# Shaping a minibinder against a DUF5043 protein

The surface that the binder covered combined a stretch of β-sheet, bearing aromatic rings, threonines and a methionine, with neighbouring loops rich in charged side chains. It belonged to a DUF5043 domain-containing protein from Bacteroidaceae.

Target sequence: MKTIFTFLFLSLCCNCIHLTAQTNYYPETKTFHENGYTYQCDVNKASMVSLYNAECTYYKTEQIDMTTGKRYEFTPGKPPLAREPYTKPQCFAIVNKAFPPEIKARINGRELTIVLYIESATGKIADVVFNFTTGKLAEIYTQVPVSVYREIEVELKKNVRFTPSAVGKKLNYIFMFWTQDPNVTIKSTPLTPGGQVDPDSTKDK

Starting minibinder, 70 residues: MKKYRLQDVDLSGMDPEDRFYYIQVRQILSSNPDVKIRVDDDEYVSIVDEDGNVFFRLPKSFVEKYVEEV

Here is the predicted structure of the unmutated complex.
């Protein structure tokens, strides 16, 4: 008697877990009012989700050269961040650690876009924005609860410091982004060029 | 590989959604000049790396209006 009831109860619990694991948390533009933070989810016409802390400073603003007051023009060979071998591996490790194992098992090469807005004077991260589609292209990221993205934001802000170049120090903020399969990490080696221009070297699994 | 640039336009008075796309696309092109623009369907495009990883997805009409091949 008890054994039969235990088996049936376990079967029902497993089914509930499977249903919960396929929830789309980001079907439309909305605000997440959490304990201790507020997250904004913006969904555009193209079903691109932008997910971020509602208390952002620079997100959606134009990037300005503060010495001229004009729109920043990127110059090849003069990047706004100094080359550093360790900050990119740190970012990848933070994202890798934060993602639940059951989600990581289903990602299979699809990448999340992580966008940083960096204080030009200090190299501290001010804003973190996560971009992904809600369609078949990246739907797995819609099944990740907001608390995972919040953990990544907090850990990035806490642990990662960039070095602004002379060019970078002239800007109102520095913009950087990468894509990552959360299963992927990067070794901290001198062989990896620093800066934003080499995200492709990190696509190995 | 094709190169892309944004037309130099006055953002004041621009539709807020187009202004947002303009800012995002400008930053992506500045940060990664070797991106590809992939047509996904009749209405939408994706800005991708060489491996097809999506940086941003937006209306094709925006790209047709503001983005030039160089």
């Amino acid at each position: 008697m008890k054994t039969i009831f235990t088996f049936l109860f376990l079967s029902l619990c497993c089914n509930c877990i499977h249903l919960t694991a396929q929830t789309n948390y980001y079907p439309e533009t909305k605000t997440f009012h959490e304990n201790g933070y507020t997250y904004q989810c913006d969904v555009n016409k193209a079903s691109m989700v932008s997910l971020y802390n509602a208390e952002c400073t620079y997100y959606k603003t134009e990037q300005i050269d503060m010495t001229t007051g004009k729109r920043y023009e990127f110059t090849p060979g003069k990047p706004p961040l100094a080359r550093e071998p360790y900050t990119k591996p740190q970012c990848f490790a933070i994202v890798n650690k934060a993602f639940p194992p059951e989600i990581k098992a289903r990602i299979n090469g699809r990448e999340l876009t992580i966008v940083l807005y960096i204080e030009s004077a200090t190299g501290k991260i001010a804003d973190v924005v996560f971009n992904f589609t809600t369609g078949k292209l990246a739907e797995i990221y819609t099944q990740v609860p907001v608390s995972v993205y919040r953990e990544i934001e907090v850990e990035l802000k806490k642990n990662v410091r960039f070095t602004p170049s002379a060019v970078g120090k002239k800007l109102n903020y520095i913009f950087m982004f990468w894509t990552q399969d959360p299963n992927v990490t990067i070794k901290s080696t001198p062989l990896t060029p620093g800066g934003q221009v080499d995200p492709d070297s990190t696509k190995d699994k | 590989m094709k190169k892309y640039r944004l037309q130099d336009v006055d953002l004041s008075g621009m539709d807020p959604e187009d202004r947002f796309y303009y800012i995002q696309v400008r930053q992506i092109l500045s940060s990664n000049p070797d991106v590809k623009i992939r047509v996904d369907d009749d209405e939408y495009v994706s800005i991708v790396d060489e491996d097809g990883n999506v940086f941003f997805r937006l209306p094709k009409s925006f790209v047709e209006k503001y983005v030039e091949e160089v």

The binder's first helix ran from the target's loops to its Phe175 and Phe177, while the binder's fourth strand lay against target Met48, Thr133, Phe177 and Thr179. Each new design was made from the best design so far and compared with it. All structures and binding outcomes here were predictions, untested by experiment.

## The first helix and the fourth strand

The first design put tyrosine in place of Arg26 in the binder's helix. The arginine had formed a salt bridge with target Glu73, hydrogen-bonded to the backbone of Tyr72 and rested against Arg71 despite their like charges. With tyrosine swapped in, the binder ended up far weaker in prediction. It had no reliable placement, so new contacts could not be read. Tyrosine cannot supply the salt bridge, which probably mattered more than relief from the neighbouring positive charge.

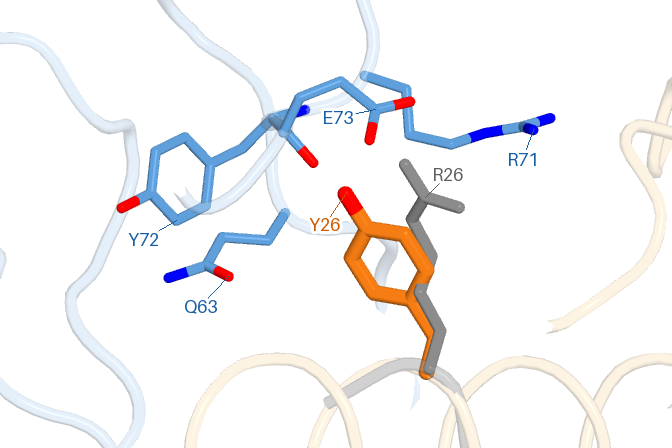
Tyrosine (orange) in place of binder Arg26 (gray), overlaid on the earlier pose beside target Gln63, Arg71, Tyr72 and Glu73 (blue). Here and below, any dashes link polar atoms that lie close in one sampled model; the text goes by what most predictions agree on, which may be fewer bonds.

Further along the helix came alanine in place of Ser31, which had lain against target Phe175 and Phe177. The predicted outcome, compared with the starting design, was a gain, and Ala31 was carried forward. Alanine met the same rings; elsewhere, binder Arg57 settled against target Ala46, and binder Tyr21 left target Asn44. A methyl group likely suited this aromatic patch better than a hydroxyl, which is costly to remove from water without a hydrogen-bonding partner.

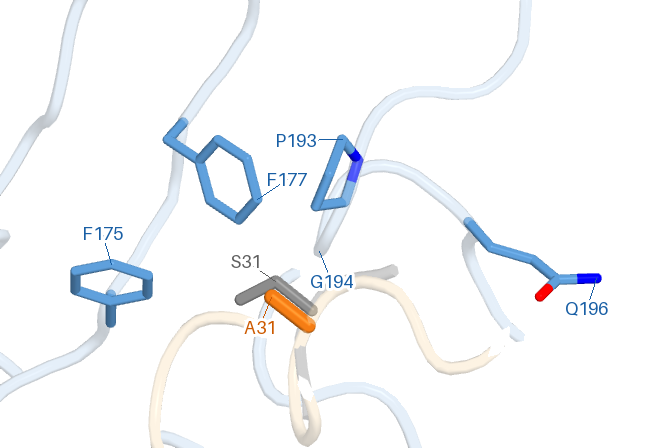
Alanine in place of binder Ser31, with target Phe175, Phe177, Pro193, Gly194 and Gln196.

On the fourth strand, the next design had valine in place of Leu58, which had only grazed target Asn44 and Ala46. Against the target, this made for a much worse predicted binder. Valine retained a faint contact with Ala46, and so small a difference did not explain the result. The shorter, branched side chain may have disturbed the binder's own packing.

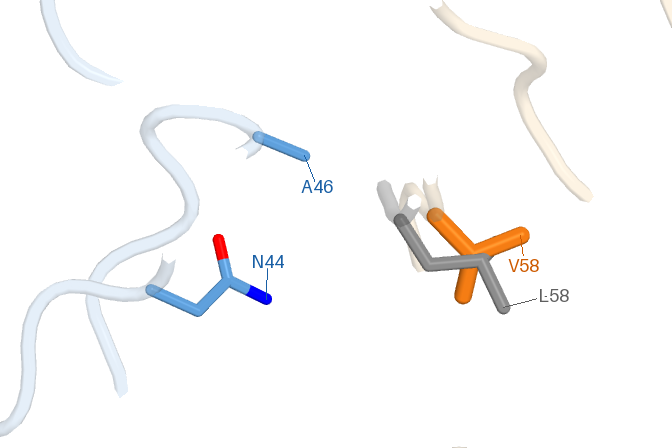
Valine in place of binder Leu58, near target Asn44 and Ala46.

The same strand then received tyrosine in place of Phe56, whose ring had rested on target Met48. With this replacement the modelled binder ended up stronger, and Tyr56 joined Ala31 in the best design so far. Tyrosine kept the methionine contact and also reached target Asn131. Its hydroxyl plausibly offered a suitable edge to that polar neighbour, although no hydrogen bond was seen.

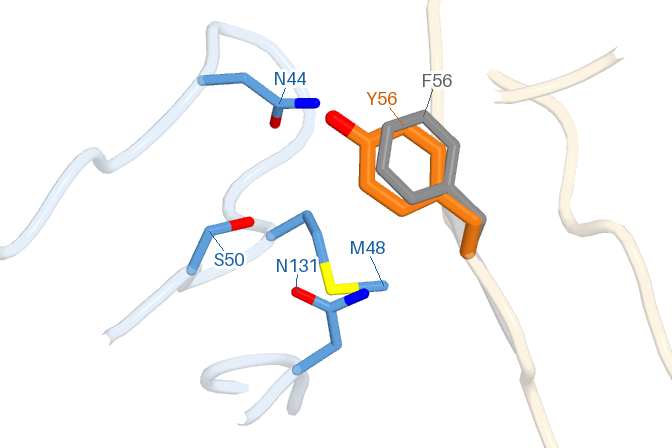
Tyrosine in place of binder Phe56, with target Asn44, Met48, Ser50 and Asn131.

## The aromatic patch and the charged loops

One design combined valine in place of Gln27 with isoleucine in place of Phe55. From the helix, the glutamine had hydrogen-bonded to target Tyr117 and Tyr173 and touched Phe175; from the strand, the phenylalanine had covered target Phe177 and Thr179. The computed outcome, relative to the best design so far, was a large loss. No dependable complex emerged. Valine lacks an amide and isoleucine lacks a flat ring, so either replacement, or both, could have been responsible.

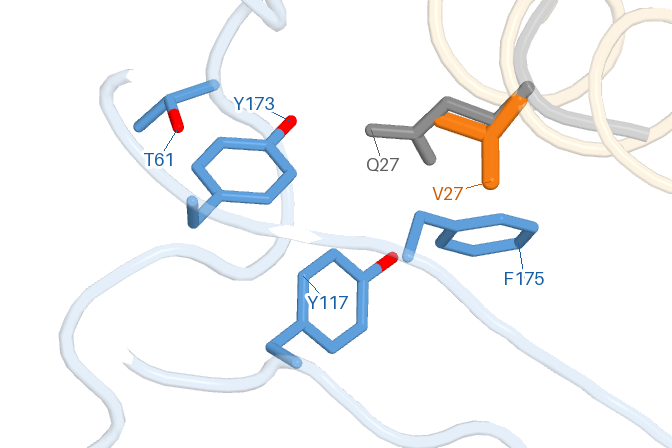
Valine in place of binder Gln27, overlaid on the earlier pose with target Thr61, Tyr117, Tyr173 and Phe175.

Another paired glutamate in place of Asp8 with leucine in place of Ile23. The aspartate, in a binder loop, had made a salt bridge with target Arg71, and the helical isoleucine had leaned on target Thr61. Together they made for a far poorer binder in the model. It sat differently, with Glu8 lacking a stable partner and Leu23 against target Phe177 and Thr179. Preserving charge and hydrophobicity was apparently insufficient when length and branching changed, though the effects could not be separated.

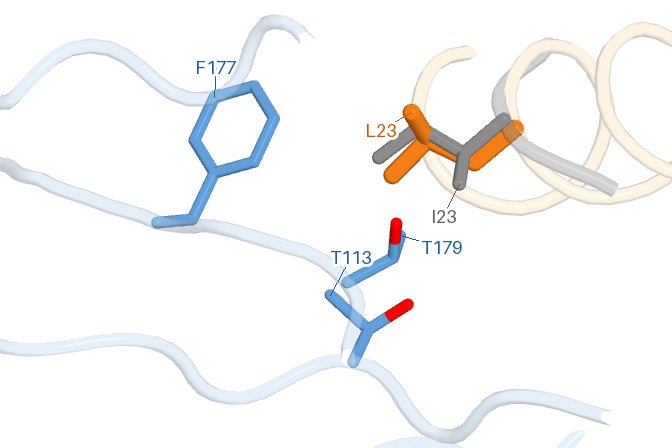
Leucine in place of binder Ile23, with the binders superimposed beside target Thr113, Phe177 and Thr179.

Early in the helix came aspartate in place of Glu17, which had lain along target Lys45 and formed a salt bridge with it. With aspartate there, predicted binding ended up much weaker. The binder's position became uncertain. Aspartate keeps the charge but is shorter by a methylene group, suggesting that reach toward the lysine mattered.

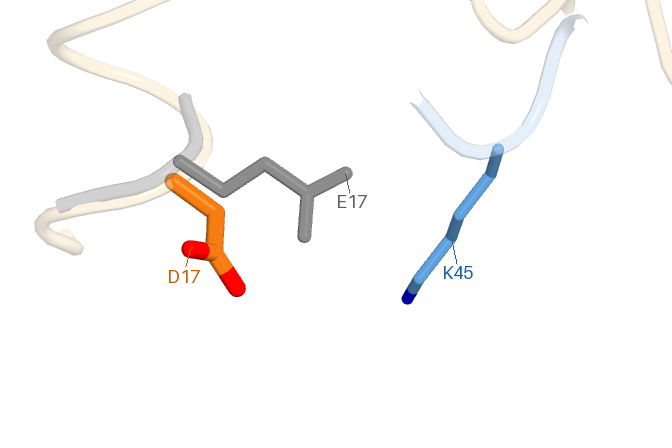
Aspartate in place of binder Glu17, overlaid on the earlier pose with target Lys45.

The next design carried leucine in place of Ala31, the residue facing target Phe175 and Phe177. Set against the best design so far, the predicted result was a heavy loss. Leucine still touched both rings, but binder Gln27 lost its hydrogen bond to target Tyr117. Since alanine had outperformed both serine and leucine, the position seemed to need something small as well as nonpolar; extra bulk may have nudged the helix.

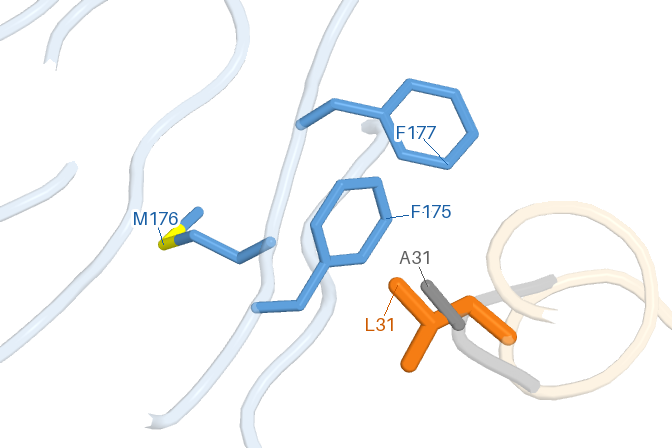
Leucine in place of binder Ala31, with target Phe175, Met176 and Phe177.

Tyrosine was then tried in place of Ile23, the helix residue resting on target Thr61. This made for a binder expected to be far worse. Tyrosine actually spread more widely, over target Lys60, Thr61 and Glu62, so the contacts alone did not account for the outcome. A large, rigid ring may have fitted this loop less comfortably than the compact isoleucine.

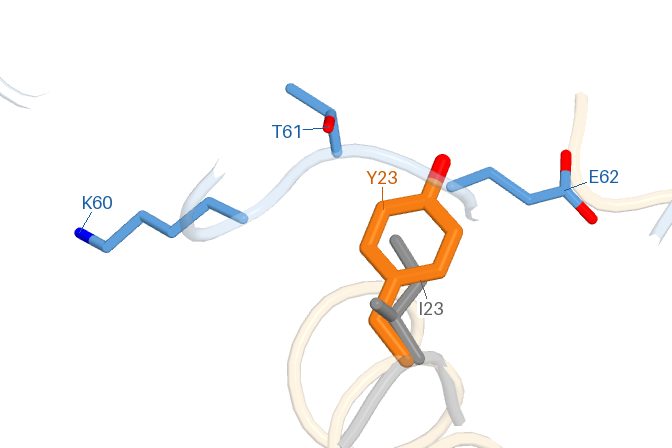
Tyrosine in place of binder Ile23, with target Lys60, Thr61 and Glu62.

## The target's sheet and its borders

Valine in place of Ser30 came together with leucine in place of Tyr56. The helical serine had brushed target Tyr72 and Phe74, while the tyrosine had lain on target Met48 and Asn131. With both swapped in, the computed binder ended up far weaker. It adopted another pose, in which Val30 had no lasting contact and Leu56 met target Thr133. Losing the aromatic ring was a plausible cause, but so was adding valine, which is relatively unfavorable in helices.

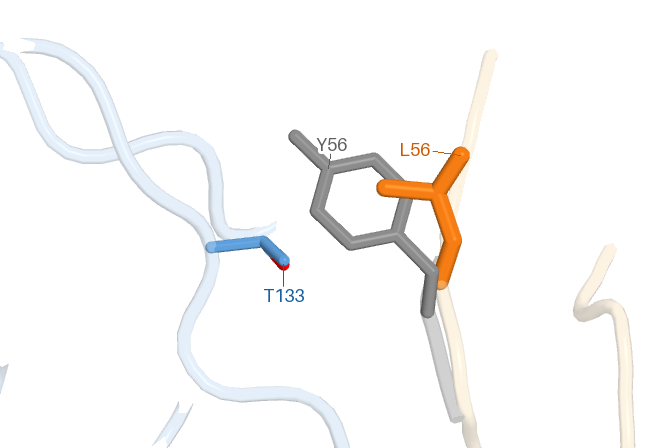
Leucine in place of binder Tyr56, with the binders superimposed beside target Thr133.

In the loop before the fourth strand, a design put phenylalanine in place of Asn53, which had touched target Thr179. The modelled outcome was a large loss relative to the best design so far. The binder could not be placed with confidence. Asparagine accommodates backbone turns that phenylalanine often disfavors, and a hydrophobic ring may also have been ill suited near target Arg110 and Glu111.

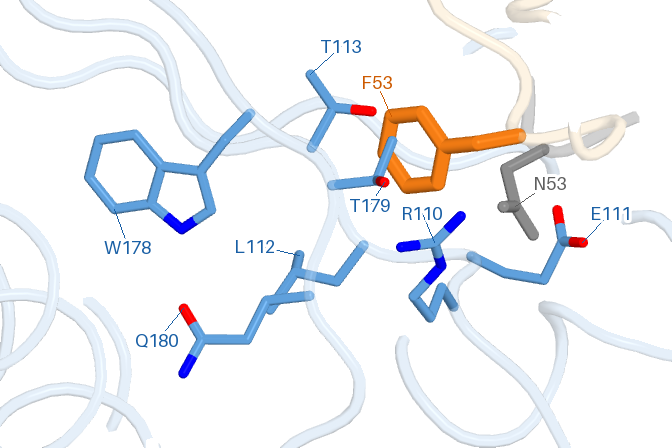
Phenylalanine in place of binder Asn53, overlaid on the earlier pose with target residues including Arg110, Glu111, Thr113 and Thr179.

Next came phenylalanine in place of both Arg26 and Tyr56. The arginine had engaged target Arg71, Tyr72 and Glu73, and the tyrosine target Met48 and Asn131. The pair made for a much worse binder in prediction, without a trustworthy pose. Earlier designs had docked with Phe56, whereas a ring at position 26 had already fared badly alone. Suspicion therefore fell mainly on losing the arginine, though this design did not isolate it.

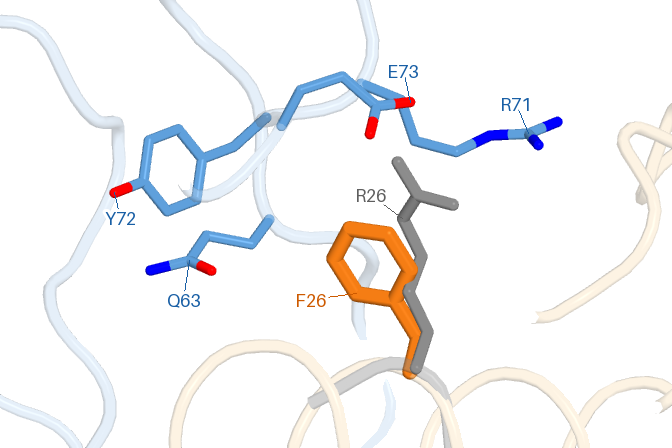
Phenylalanine in place of binder Arg26, overlaid on the earlier pose with target Gln63, Arg71, Tyr72 and Glu73.

Lysine in place of Asp8 reversed the charge of the binder residue that had paired with target Arg71. After this replacement, expected binding ended up far weaker. The binder lay in a different arrangement, and Lys8 found no consistent target partner. Exchanging attraction to the arginine for repulsion probably destabilized the original pose.

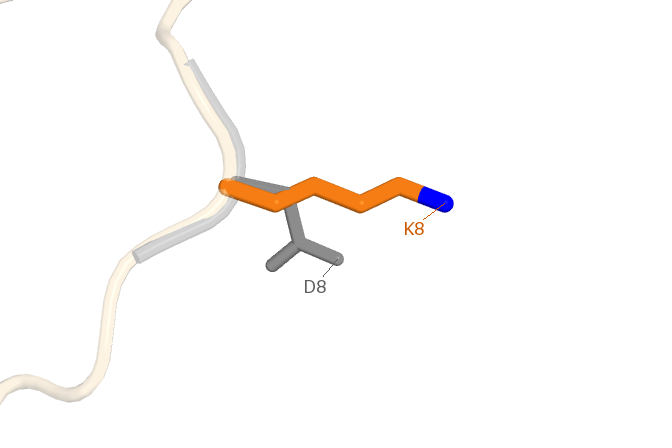
Lysine in place of binder Asp8, with the binders superimposed and no target residues drawn.

Back in the helix, methionine was put in place of Gln24, which had made only glancing contact with target Tyr59, Lys60 and Tyr117. Compared with the best design so far, the predicted outcome was a steep loss. No reliable arrangement was found, and the old contacts offered little explanation. The amide may have suited these polar surroundings in a way that methionine could not.

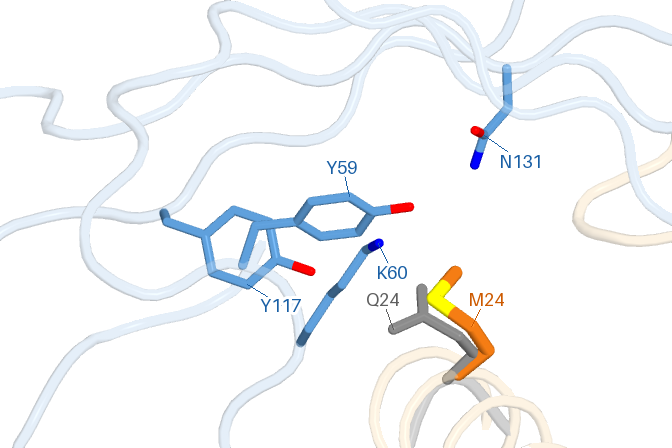
Methionine in place of binder Gln24, overlaid on the earlier pose with target Tyr59, Lys60, Tyr117 and Asn131.

## The helix tip and the binder's strands

Serine in place of Asn32 was combined with phenylalanine in place of Tyr44. Just past the helix, the asparagine had touched target Phe177. On the third strand, the tyrosine had rested on target Lys45 and Ala46 and hydrogen-bonded to the lysine's backbone. These replacements made for a better predicted binder, and both were kept. Ser32 still met Phe177, and Phe44 preserved the ring contacts without the hydrogen bond, which thus appeared dispensable. A smaller loop residue or a less polar ring might have helped, but neither was tested alone.

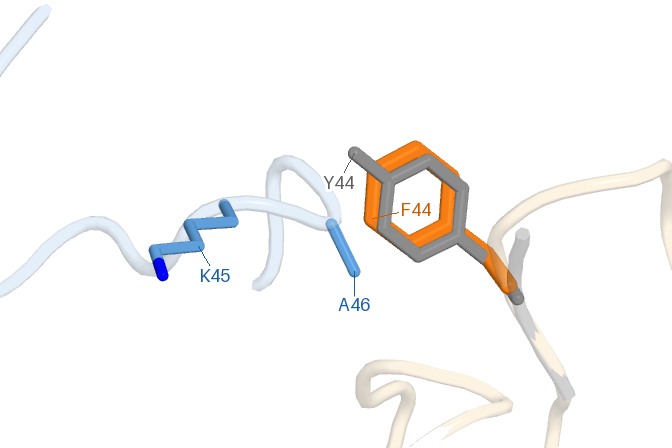
Phenylalanine in place of binder Tyr44, with target Lys45 and Ala46.

That design then received glutamine in place of Arg26 and leucine in place of Phe55. The arginine had held the target loop from Arg71 to Glu73, and the phenylalanine had spanned target Phe177 and Thr179. With these swapped in, the binder ended up weaker in the model. Gln26 touched Arg71 but made neither the salt bridge nor the backbone hydrogen bond, and Leu55 reached only Phe177. Binder Tyr22 gained contact with target Arg71, while binder Ile28 left target Phe177. Either shortened side chain could have contributed.

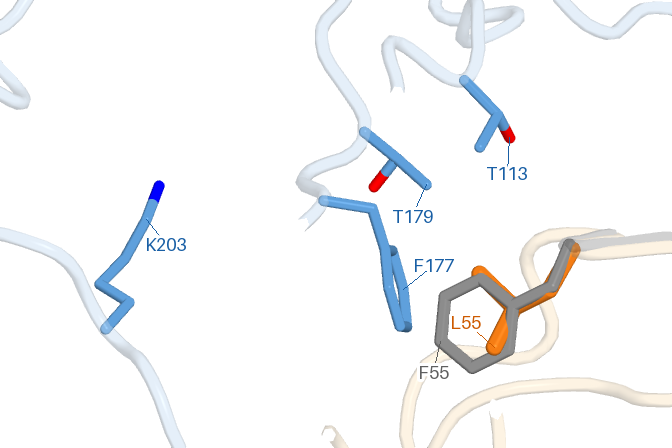
Leucine in place of binder Phe55 in the Gln26 design, with target Thr113, Phe177, Thr179 and Lys203.

Leucine in place of Phe55 was also paired with arginine in place of Lys3. The lysine, in a loop, had no persistent target contact, while the phenylalanine had met target Phe177 and Thr179. The computed outcome was a wash, and the best design so far stayed unchanged. Arg3 found no steady partner, and Leu55 again touched only Phe177. Binder Tyr21 gained a hydrogen bond to target Asn44, while the backbone of binder Val54 lost its bond to target Thr113. Leucine thus seemed tolerable, pointing to Gln26 as the likelier cause of the preceding loss.

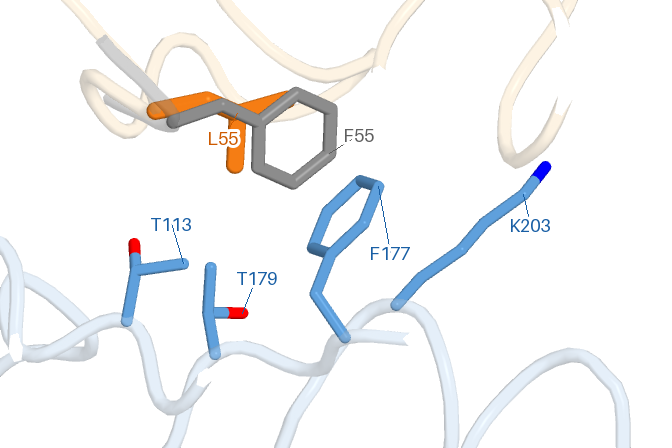
Leucine in place of binder Phe55 in the Arg3 design, with target Thr113, Phe177, Thr179 and Lys203.

Near the helix tip, alanine went in place of Ser30, which had skimmed target Tyr72 and Phe74. This made for essentially unchanged predicted binding, and it was not retained. Alanine lightly touched Phe74 alone; binder Ile23 lost contact with target Lys60, and binder Gln27 its hydrogen bond to target Tyr117. The serine's hydroxyl probably contributed little. The result also suggested that losing the Tyr117 bond could not by itself explain the poor showing of Leu31.

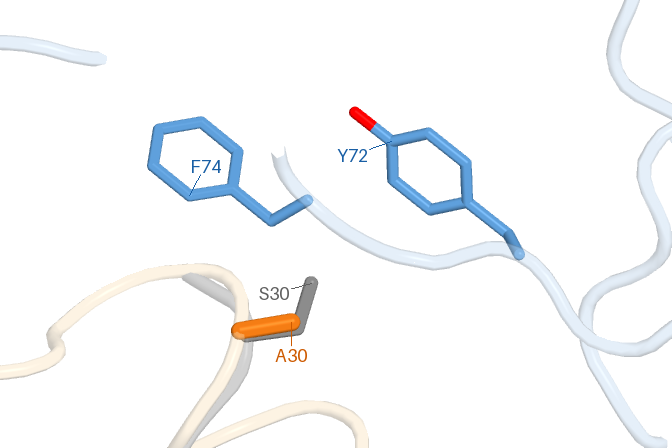
Alanine in place of binder Ser30, with target Tyr72 and Phe74.

## The interface as a whole

The best design overall carried alanine in place of Ser31, serine in place of Asn32, phenylalanine in place of Tyr44 and tyrosine in place of Phe56. It was predicted to bind far better than the starting design, with a confidently modelled interface.

Final sequence: MKKYRLQDVDLSGMDPEDRFYYIQVRQILSASPDVKIRVDDDEFVSIVDEDGNVFYRLPKSFVEKYVEEV

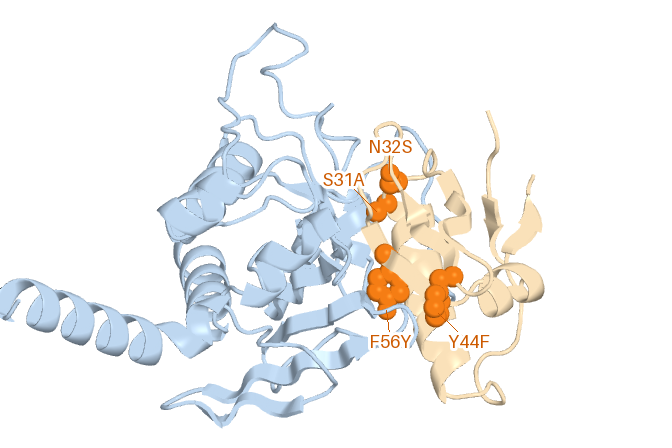
The whole final complex, with the target pale blue, the binder pale orange and the side chains that differ from the start as orange spheres.

On the target's sheet, the predictions favored closely fitted packing: a small nonpolar residue at binder position 31 against target Phe175 and Phe177, phenylalanine or perhaps leucine at 55 against Phe177, and tyrosine at 56 across target Met48 and Asn131. Binder Ser32 and Phe44 were favored as a pair. Binder Gln27 hydrogen-bonded to target Tyr117 and Tyr173, though it was never replaced alone, and binder Phe20, Ile28 and Arg57 made contacts whose importance went untested.

Along the loops, the predictions favored complementary charges of suitable length: binder Asp8 for target Arg71, binder Glu17 for target Lys45, and binder Arg26 for target Glu73. They disfavored a positive charge at binder position 8, a shorter acid at 17, aromatic rings at 23, 26 or 53, and bulk at 31. They also favored keeping binder Gln24 and Leu58, where even a faint contact with the target did not mean that a residue was free to change.